Designing a minibinder against a zinc-ribbon protein

The target is a zinc-ribbon 15 domain-containing protein from Roseobacteraceae.

Target sequence: MSENKDEQDGHSKDYSKRVPLERGVELSNFLNERAGGQENDTCPVCNDSRNVVLDTEYAIPIGQTEPLIGLGGYAPAYATACVNCGYMRFFSKNMLDKLLADSKKSDDSKVVD

Starting binder: MSEEELIKKFLELQEKYKKGEYSSQSIQLMAYIAEKFREGGFPKEMYRLMRRFLKENFEPFFPGFFNN

Modelled complex:
Amino acid sequence: MSENKDEQDGHSKDYSKRVPLERGVELSNFLNERAGGQENDTCPVCNDSRNVVLDTEYAIPIGQTEPLIGLGGYAPAYATACVNCGYMRFFSKNMLDKLLADSKKSDDSKVVD
Amino acid sequence: MSEEELIKKFLELQEKYKKGEYSSQSIQLMAYIAEKFREGGFPKEMYRLMRRFLKENFEPFFPGFFNN
């Protein structure tokens, strides 16, 4: 009972490299909040506020590294792209994962009105 | 969410997009809803319509969803 694999299920490619769509929603909300609202989370090129979190991870090659300080190889990243002009912004995956996790679990960060 | 709730929300967001009243979050949510609709095992005809709309308008943003 196969139709086009793209229409039948989401398992036609290696989903282990994806940013889950739920995560993309969480990241978009988080980034908008940190900018002070969606209208303030704007593309640095065209100032449009419609920036979409891409649902795949990126690996940013590290061309030169300090001997003992860098992570080596590559830095994993999330990316957003502007719907108006295509400008991409990259964010450290490790940092955003930590910041998002901290914001979820801490009543201290939310309760202190 | 139920099948009907997912359809209703997707169509609402799609209509806002067509009117130019959409946001980055509405785009994120449309893709999420389509994936939840597929995961729920609901009628594939509606999923194909959701997927076609997303592909025509937002394919570069969701290479994972489209298995690029």

All structures, and the effect of every change, are computed predictions rather than measurements.

The starting binder is the first baseline, and the first design changes it with Arg38→Lys in helix 2 and Lys44→Leu in helix 3. Arg38 has no lasting target contact, and Lys44 only grazes target Glu3. Predicted binding is essentially unchanged, so the baseline stays. Neither new residue engages the target, which probably explains the tolerance.

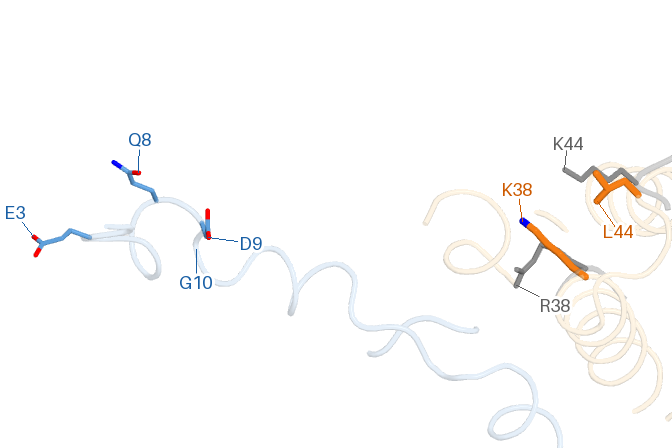
Lys44→Leu and Arg38→Lys, with old side chains in gray, new ones in orange, and target Glu3, Gln8, Asp9 and Gly10 in blue. Throughout, dashed lines are the polar contacts of just the one model drawn; the text follows the consensus of the predictions, so the two can differ.

The next design combines Tyr32→Trp, Glu35→Arg, Lys44→Ile and Arg48→Tyr. In helix 2, Tyr32 lies against target Leu21 and Glu22, while Glu35 touches Leu21 and forms a salt bridge with target Arg18. In helix 3, Arg48 pairs with target Glu3 and Glu7. The design ranks far lower, and no reliable complex emerges. Putting a positive charge opposite Arg18 and removing the charge at 48 are plausible causes, but the changes cannot be separated.

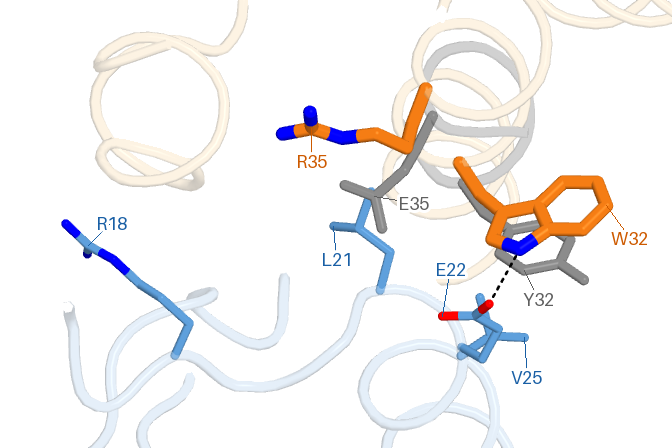
Tyr32→Trp and Glu35→Arg, with target Arg18, Leu21, Glu22 and Val25.

Ile27→Ala in helix 2 comes with Pro63→Ala in helix 4. Ile27 rests on target Val52, and Pro63 on target Thr56. The calculation strongly disfavors the pair and cannot place the binder with confidence. Alanine may be too short to cover the hydrophobic Val52.

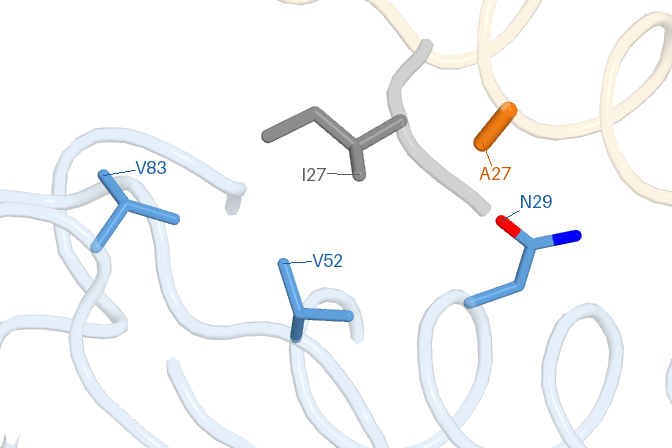
Ile27→Ala laid onto the baseline's pose, with target Asn29, Val52 and Val83.

Now take Gln28→Glu, Tyr32→Trp, Arg48→Leu and Asn68→Arg. Gln28, in helix 2, sits among target Val25, Ser28, Val52 and Val53 and hydrogen bonds to the Val53 backbone. Tyr32 and Arg48 have the contacts described above, and the terminal Asn68 has no steady partner. Predicted binding is greatly reduced, with no dependable pose. Glutamate would bring a charge among valines and lacks the amide's hydrogen bond donor, though the larger ring at 32 or the lost charge at 48 could also matter.

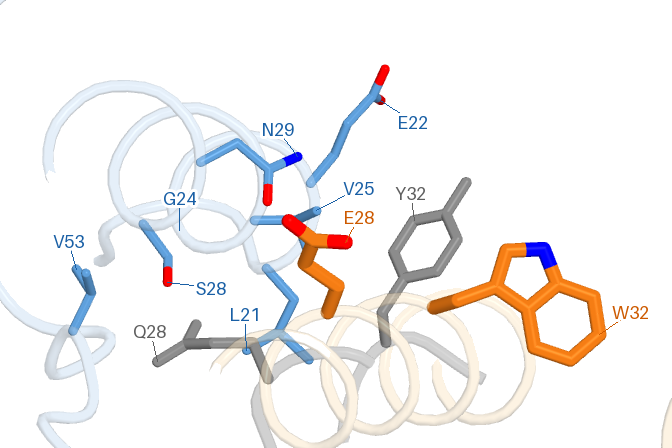
Gln28→Glu and Tyr32→Trp laid onto the baseline's pose, with target Leu21, Glu22, Val25, Ser28 and Val53.

Ser23→Asp alters a loop residue that brushes target Gln38 and Arg50. With it, Phe65→Ile alters a helix 4 residue that leans on target Leu21 and bonds through its backbone to target Asp55. This design ranks lower. Both positions keep their contacts and binder Gly64 gains a backbone bond to target Arg18, but binder Glu35 loses its salt bridge and Asn67 its bond to target Tyr15. Isoleucine may fit Leu21 differently enough to disturb its neighbors.

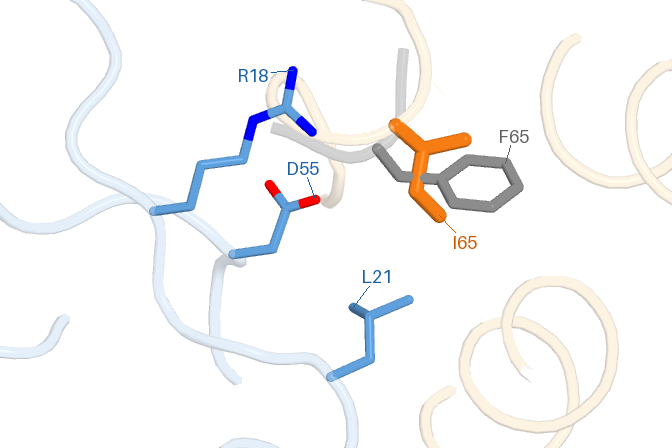
Phe65→Ile, with target Arg18, Leu21 and Asp55.

Consider Phe61→Ile with Asn67→Gln. Phe61, at the end of helix 3, sits against target Val52, Leu54, Ala81 and Val83 and shares a backbone hydrogen bond with target Asp55. Asn67 bonds to target Tyr15. The design is predicted to bind far worse, and its placement is uncertain. A smaller, branched side chain probably cannot cover this hydrophobic patch as the ring does.

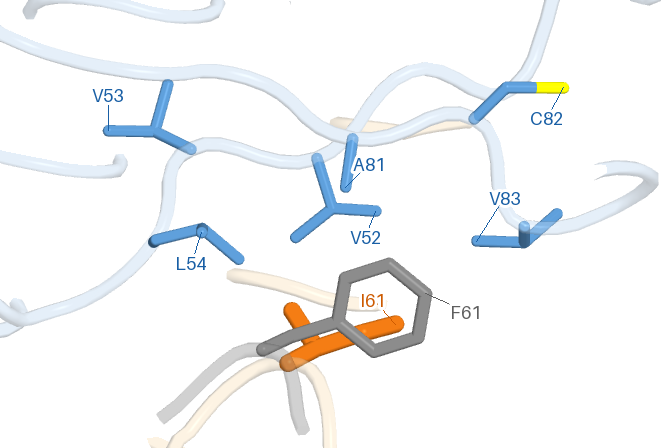
Phe61→Ile, with target Val52, Leu54, Ala81 and Val83.

Pro60→Glu in helix 3 and Phe66→Glu in helix 4 replace one residue that skims target Leu54 and another with no stable target contact. The pair ranks far lower and gives no trustworthy complex. Direct contacts do not explain this. The original residues may help shape the binder's C-terminal segment.

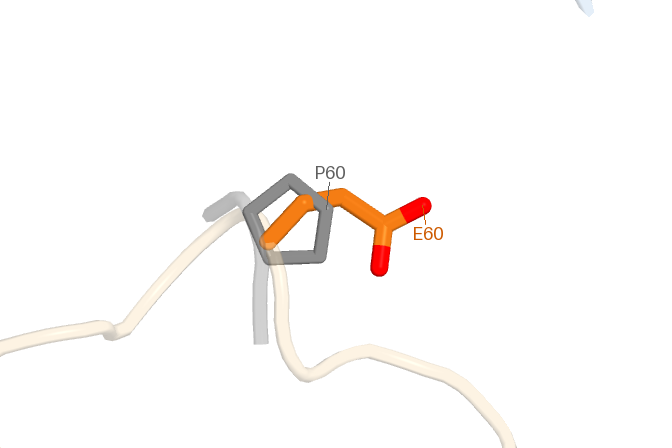
Pro60→Glu, with no target residue near enough to be drawn.

Another design carries Glu21→Lys, Gln28→Asn, Pro63→Ser and Asn68→Gln. Loop positions 21 and 68 have no steady target partners, Gln28 bonds to the backbone of target Val53, and Pro63 touches target Thr56. Predicted binding is improved, and all four changes enter the baseline. Asn28 keeps the Val53 bond while fitting against target Gly24 and Val25, and Ser63 adds a backbone bond to target Asp55. Binder Gln25 also settles against target Ser28 and Asn29. The shorter amide may let helix 2 sit more snugly, and serine has a backbone NH that proline lacks, but neither effect is isolated.

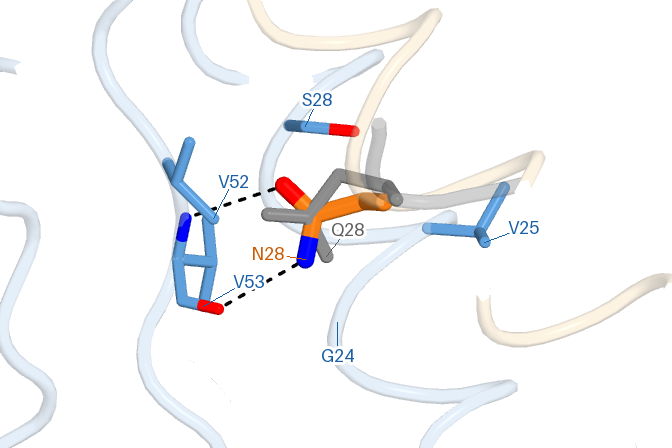
Gln28→Asn, with target Gly24, Val25, Ser28, Val52 and Val53.

Next come Tyr17→Pro, Tyr22→Trp, Ser63→Gly and Phe65→Leu. Tyr17, in helix 1, lightly touches target Arg50 and Val83, and loop residue Tyr22 bonds to that arginine. Ser63 and Phe65 make backbone bonds to target Asp55, with Phe65 also covering target Leu21. The design is strongly disfavored, leaving no clear binding mode. Proline may break helix 1, and glycine may loosen helix 4.

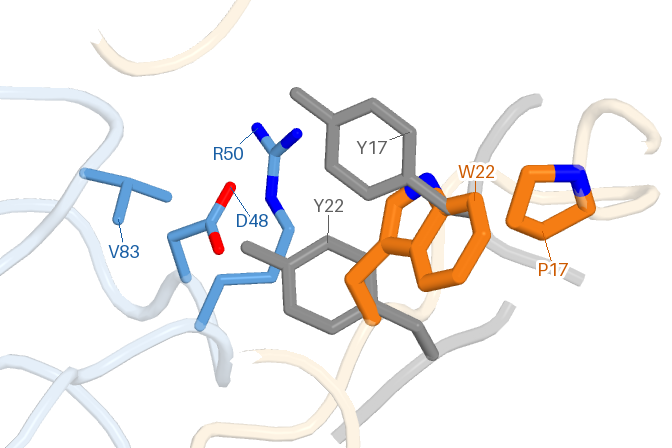
Tyr22→Trp and Tyr17→Pro, with target Asp48, Arg50 and Val83.

Ser24→His is paired with Gly64→His. Ser24, in the loop before helix 2, touches target Asn51 and bonds to its backbone. Gly64, in helix 4, makes a backbone bond to target Asp55. The design ranks far higher and becomes the baseline. His24 hydrogen bonds to target Gln38 and Asp41. His64 keeps the Asp55 bond, adds bonds to target Ser16 and the Lys17 backbone, and nestles against target Lys17, Arg18, Asp55 and Thr56. Binder Tyr17 also gains a bond to target Arg50. A polar ring at 64 plausibly fills space that glycine leaves empty, although either change could contribute.

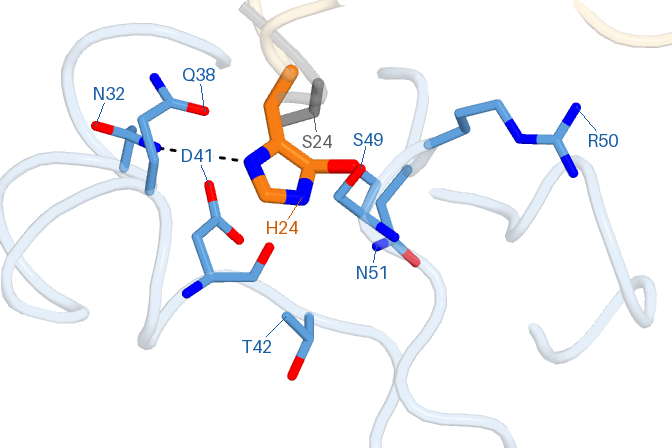
Ser24→His, with target Asn32, Gln38, Asp41, Arg50 and Asn51.

Glu35→Pro and Phe58→Tyr change a helix 2 residue touching target Leu21 and a helix 3 residue touching target Val83. Predicted binding falls sharply, and the binder has no reliable position. Proline likely distorts the helix, and the added hydroxyl may suit its nonpolar surroundings poorly.

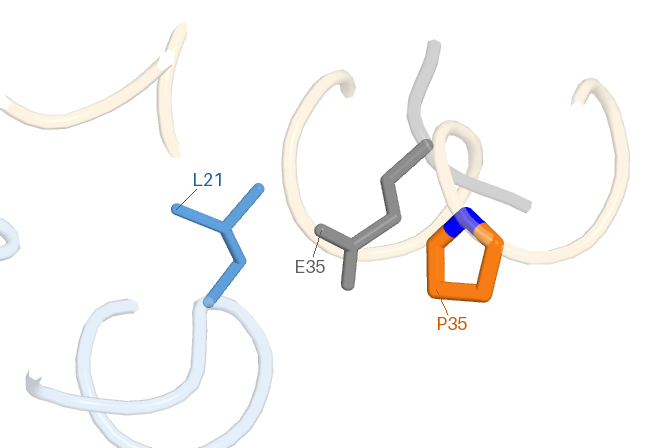
Glu35→Pro laid onto the baseline's pose, with target Leu21.

Ala31→Lys accompanies Phe61→Gly. Ala31, in helix 2, meets target Leu21, and Phe61 covers its hydrophobic patch, which now includes target Cys82. The calculation heavily disfavors this design and finds no convincing pose. Glycine removes the ring altogether, while lysine probably crowds a close nonpolar contact.

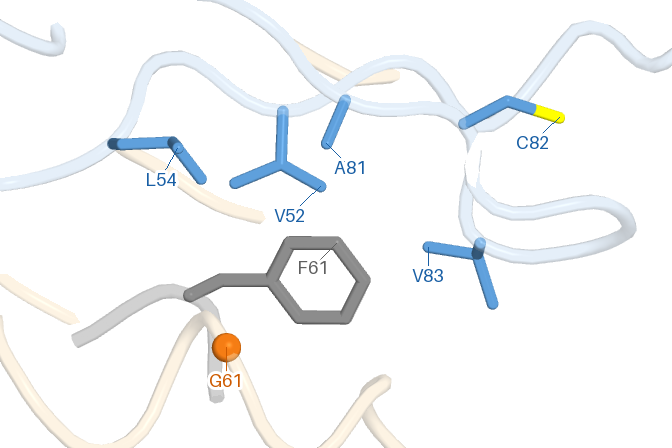
Phe61→Gly laid onto the baseline's pose, with target Val52, Leu54, Ala81, Cys82 and Val83.

Tyr22→Ser and Phe65→Ala replace rings that rest on target Arg50 and Leu21, respectively. The design ranks far lower. Both small residues still reach those partners, and Ser22 adds a backbone bond to target Ser49, but binder Tyr17 loses its bond to Arg50 and His24 its backbone bond to target Gln38. The small side chains presumably bury less surface, so keeping a contact need not preserve its value.

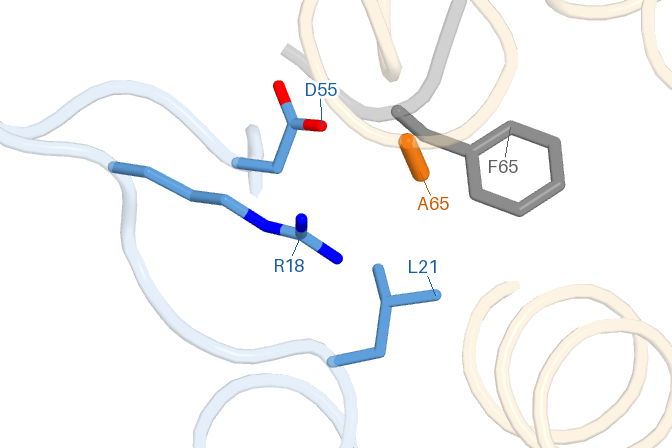
Phe65→Ala, with target Arg18, Leu21 and Asp55.

Tyr22→Phe with Phe61→Asn alters the residue on target Arg50 and the one on the hydrophobic patch. This design is predicted to bind much worse. Phe22 stays on Arg50, and the same Tyr17 and His24 bonds disappear. Asn61 retains target Val52, Leu54 and the Asp55 backbone bond but loses Ala81, Cys82 and Val83. Together with the isoleucine and glycine designs, this suggests that position 61 needs a large nonpolar ring.

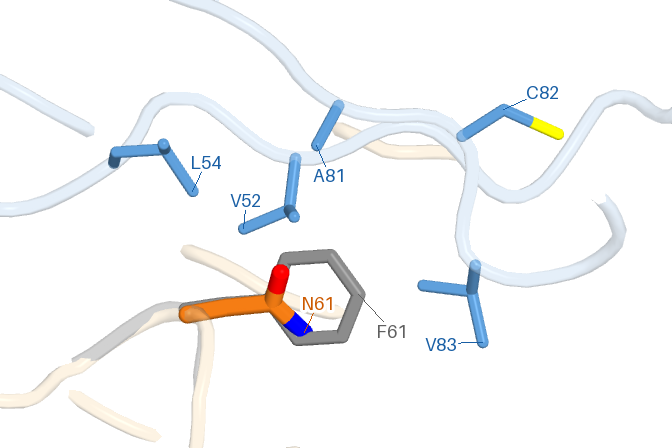
Phe61→Asn, with target Val52, Leu54, Ala81, Cys82 and Val83.

Now consider His64→Ser with Gln68→Asn. His64 contacts target Ser16 through Arg18 as well as Asp55 and Thr56, whereas Gln68 just grazes Arg18. Predicted binding is reduced. Ser64 bonds to Asp55 and Thr56 and touches Arg18 but no longer reaches Ser16 or Lys17, and Asn68 has no steady contact. Histidine's broader reach across these two stretches of the target seems to matter.

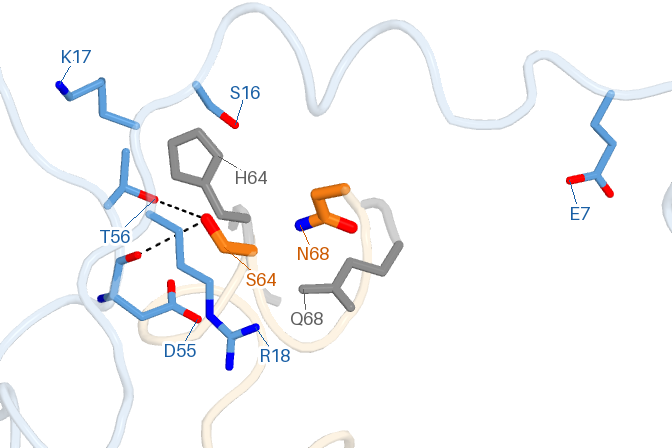
His64→Ser and Gln68→Asn, with target Ser16, Lys17, Arg18, Asp55 and Thr56.

His24→Ser and His64→Glu replace the histidine bonded to target Gln38 and Asp41 and the one spanning those two stretches. The pair ranks lower. Ser24 lies against target Arg50 and Asn51, and binder Tyr17 loses hold of Arg50. Glu64 keeps target Arg18, Asp55 and Thr56 but, like serine, misses Ser16 and Lys17. That shared loss points toward position 64 without proving it responsible.

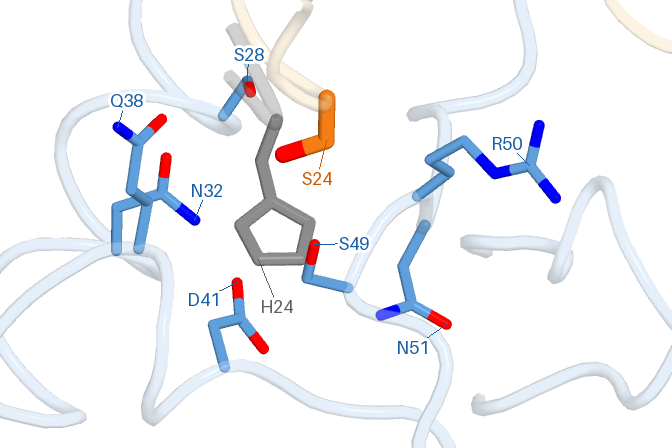
His24→Ser, with target Gln38, Asp41, Arg50 and Asn51.

The next design pairs Glu35→Asp with Phe62→Tyr. Glu35 touches target Leu21, and Phe62, between helices 3 and 4, lies against target Leu21, Val52 and Asp55. The design ranks far below the baseline, with no dependable complex. A hydroxyl may be costly between the nonpolar Leu21 and Val52, and aspartate is shorter and less suited to a helix than glutamate.

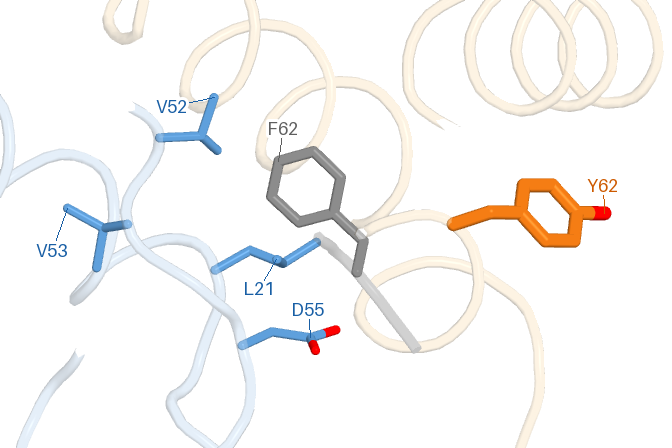
Phe62→Tyr laid onto the baseline's pose, with target Leu21, Val52, Val53 and Asp55.

His24→Ser appears again, now with Phe42→Tyr. His24 bonds to target Gln38 and Asp41, and loop residue Phe42 has no lasting target contact. The calculation favors this design, which becomes the baseline. Here Ser24 hydrogen bonds to target Asn32, Gln38 and Asp41, while Tyr42 stays out of the interface. With His64 retained, a small hydroxyl-bearing side chain appears to suit this polar site, though Tyr42 could help indirectly.

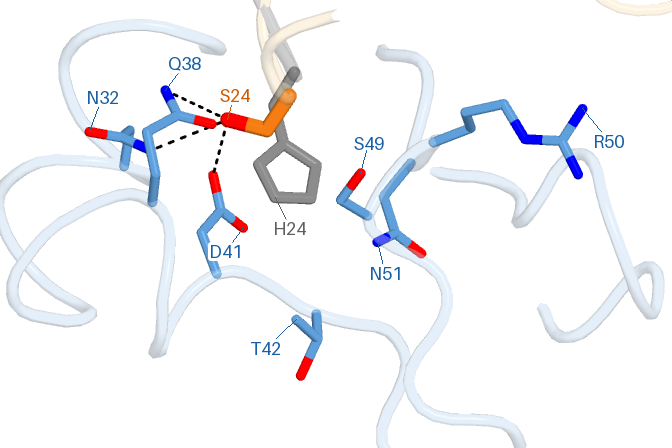
His24→Ser, with target Asn32, Gln38, Asp41, Arg50 and Asn51.

Asn28→Ser is then combined with Phe58→Tyr. Asn28 touches target Gly24, Val25 and Ser28 and bonds to the Val53 backbone, and Phe58 rests on target Val83. Predicted binding is greatly reduced. The new serine touches only Val25, Tyr58 scarcely reaches Val83, and binder Tyr17 and Ser24 lose their bonds to target Arg50 and Asn32. Serine is probably too short to reach Val53, although both designs containing Tyr58 fare poorly.

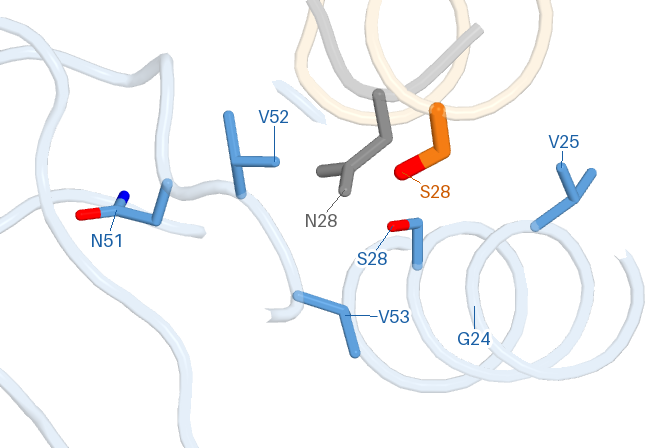
Asn28→Ser, with target Gly24, Val25, Ser28 and Val53.

The best design overall ranks far above the start and carries Glu21→Lys, Gln28→Asn, Phe42→Tyr, Pro63→Ser, Gly64→His and Asn68→Gln, with position 24 back at serine.

Final binder: MSEEELIKKFLELQEKYKKGKYSSQSINLMAYIAEKFREGGYPKEMYRLMRRFLKENFEPFFSHFFNQ

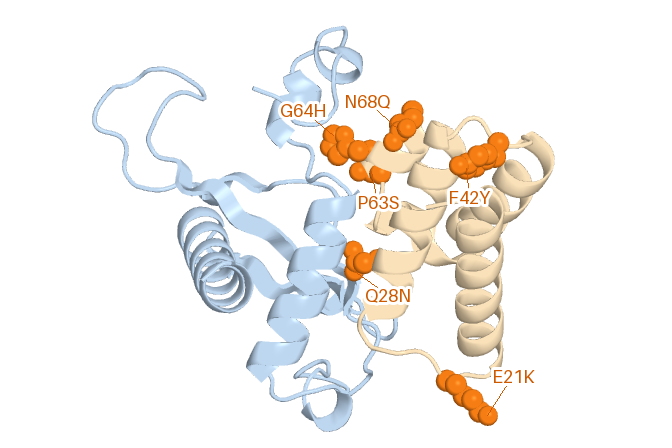
The final complex, with the target in pale blue, the binder in pale orange, and side chains that differ from the start as orange spheres.

Since changes always come in groups, preferences at single positions are inferences. The predictions favor a hydrophobic center: binder Phe61 on the target's Val52, Leu54, Ala81 and Val83 patch, flanked by binder Ile27 and Phe58, with binder Ala31, Tyr32, Phe62 and Phe65 around target Leu21. They also favor well-placed polar groups: an amide at 28 for the backbone of target Val53, serine or histidine at 24 for target Gln38 and Asp41, tyrosines at 17 and 22 for target Arg50, and glutamate at 35 opposite target Arg18. The binder backbone at 61 and 63 to 65 bonds to target Asp55, while histidine at 64 reaches across to target Lys17. The predictions disfavor designs that shrink the interface's phenylalanines and tyrosines, add hydroxyls or charges at nonpolar contacts, put proline within helices 1 or 2, or replace both Pro60 and Phe66 with glutamate.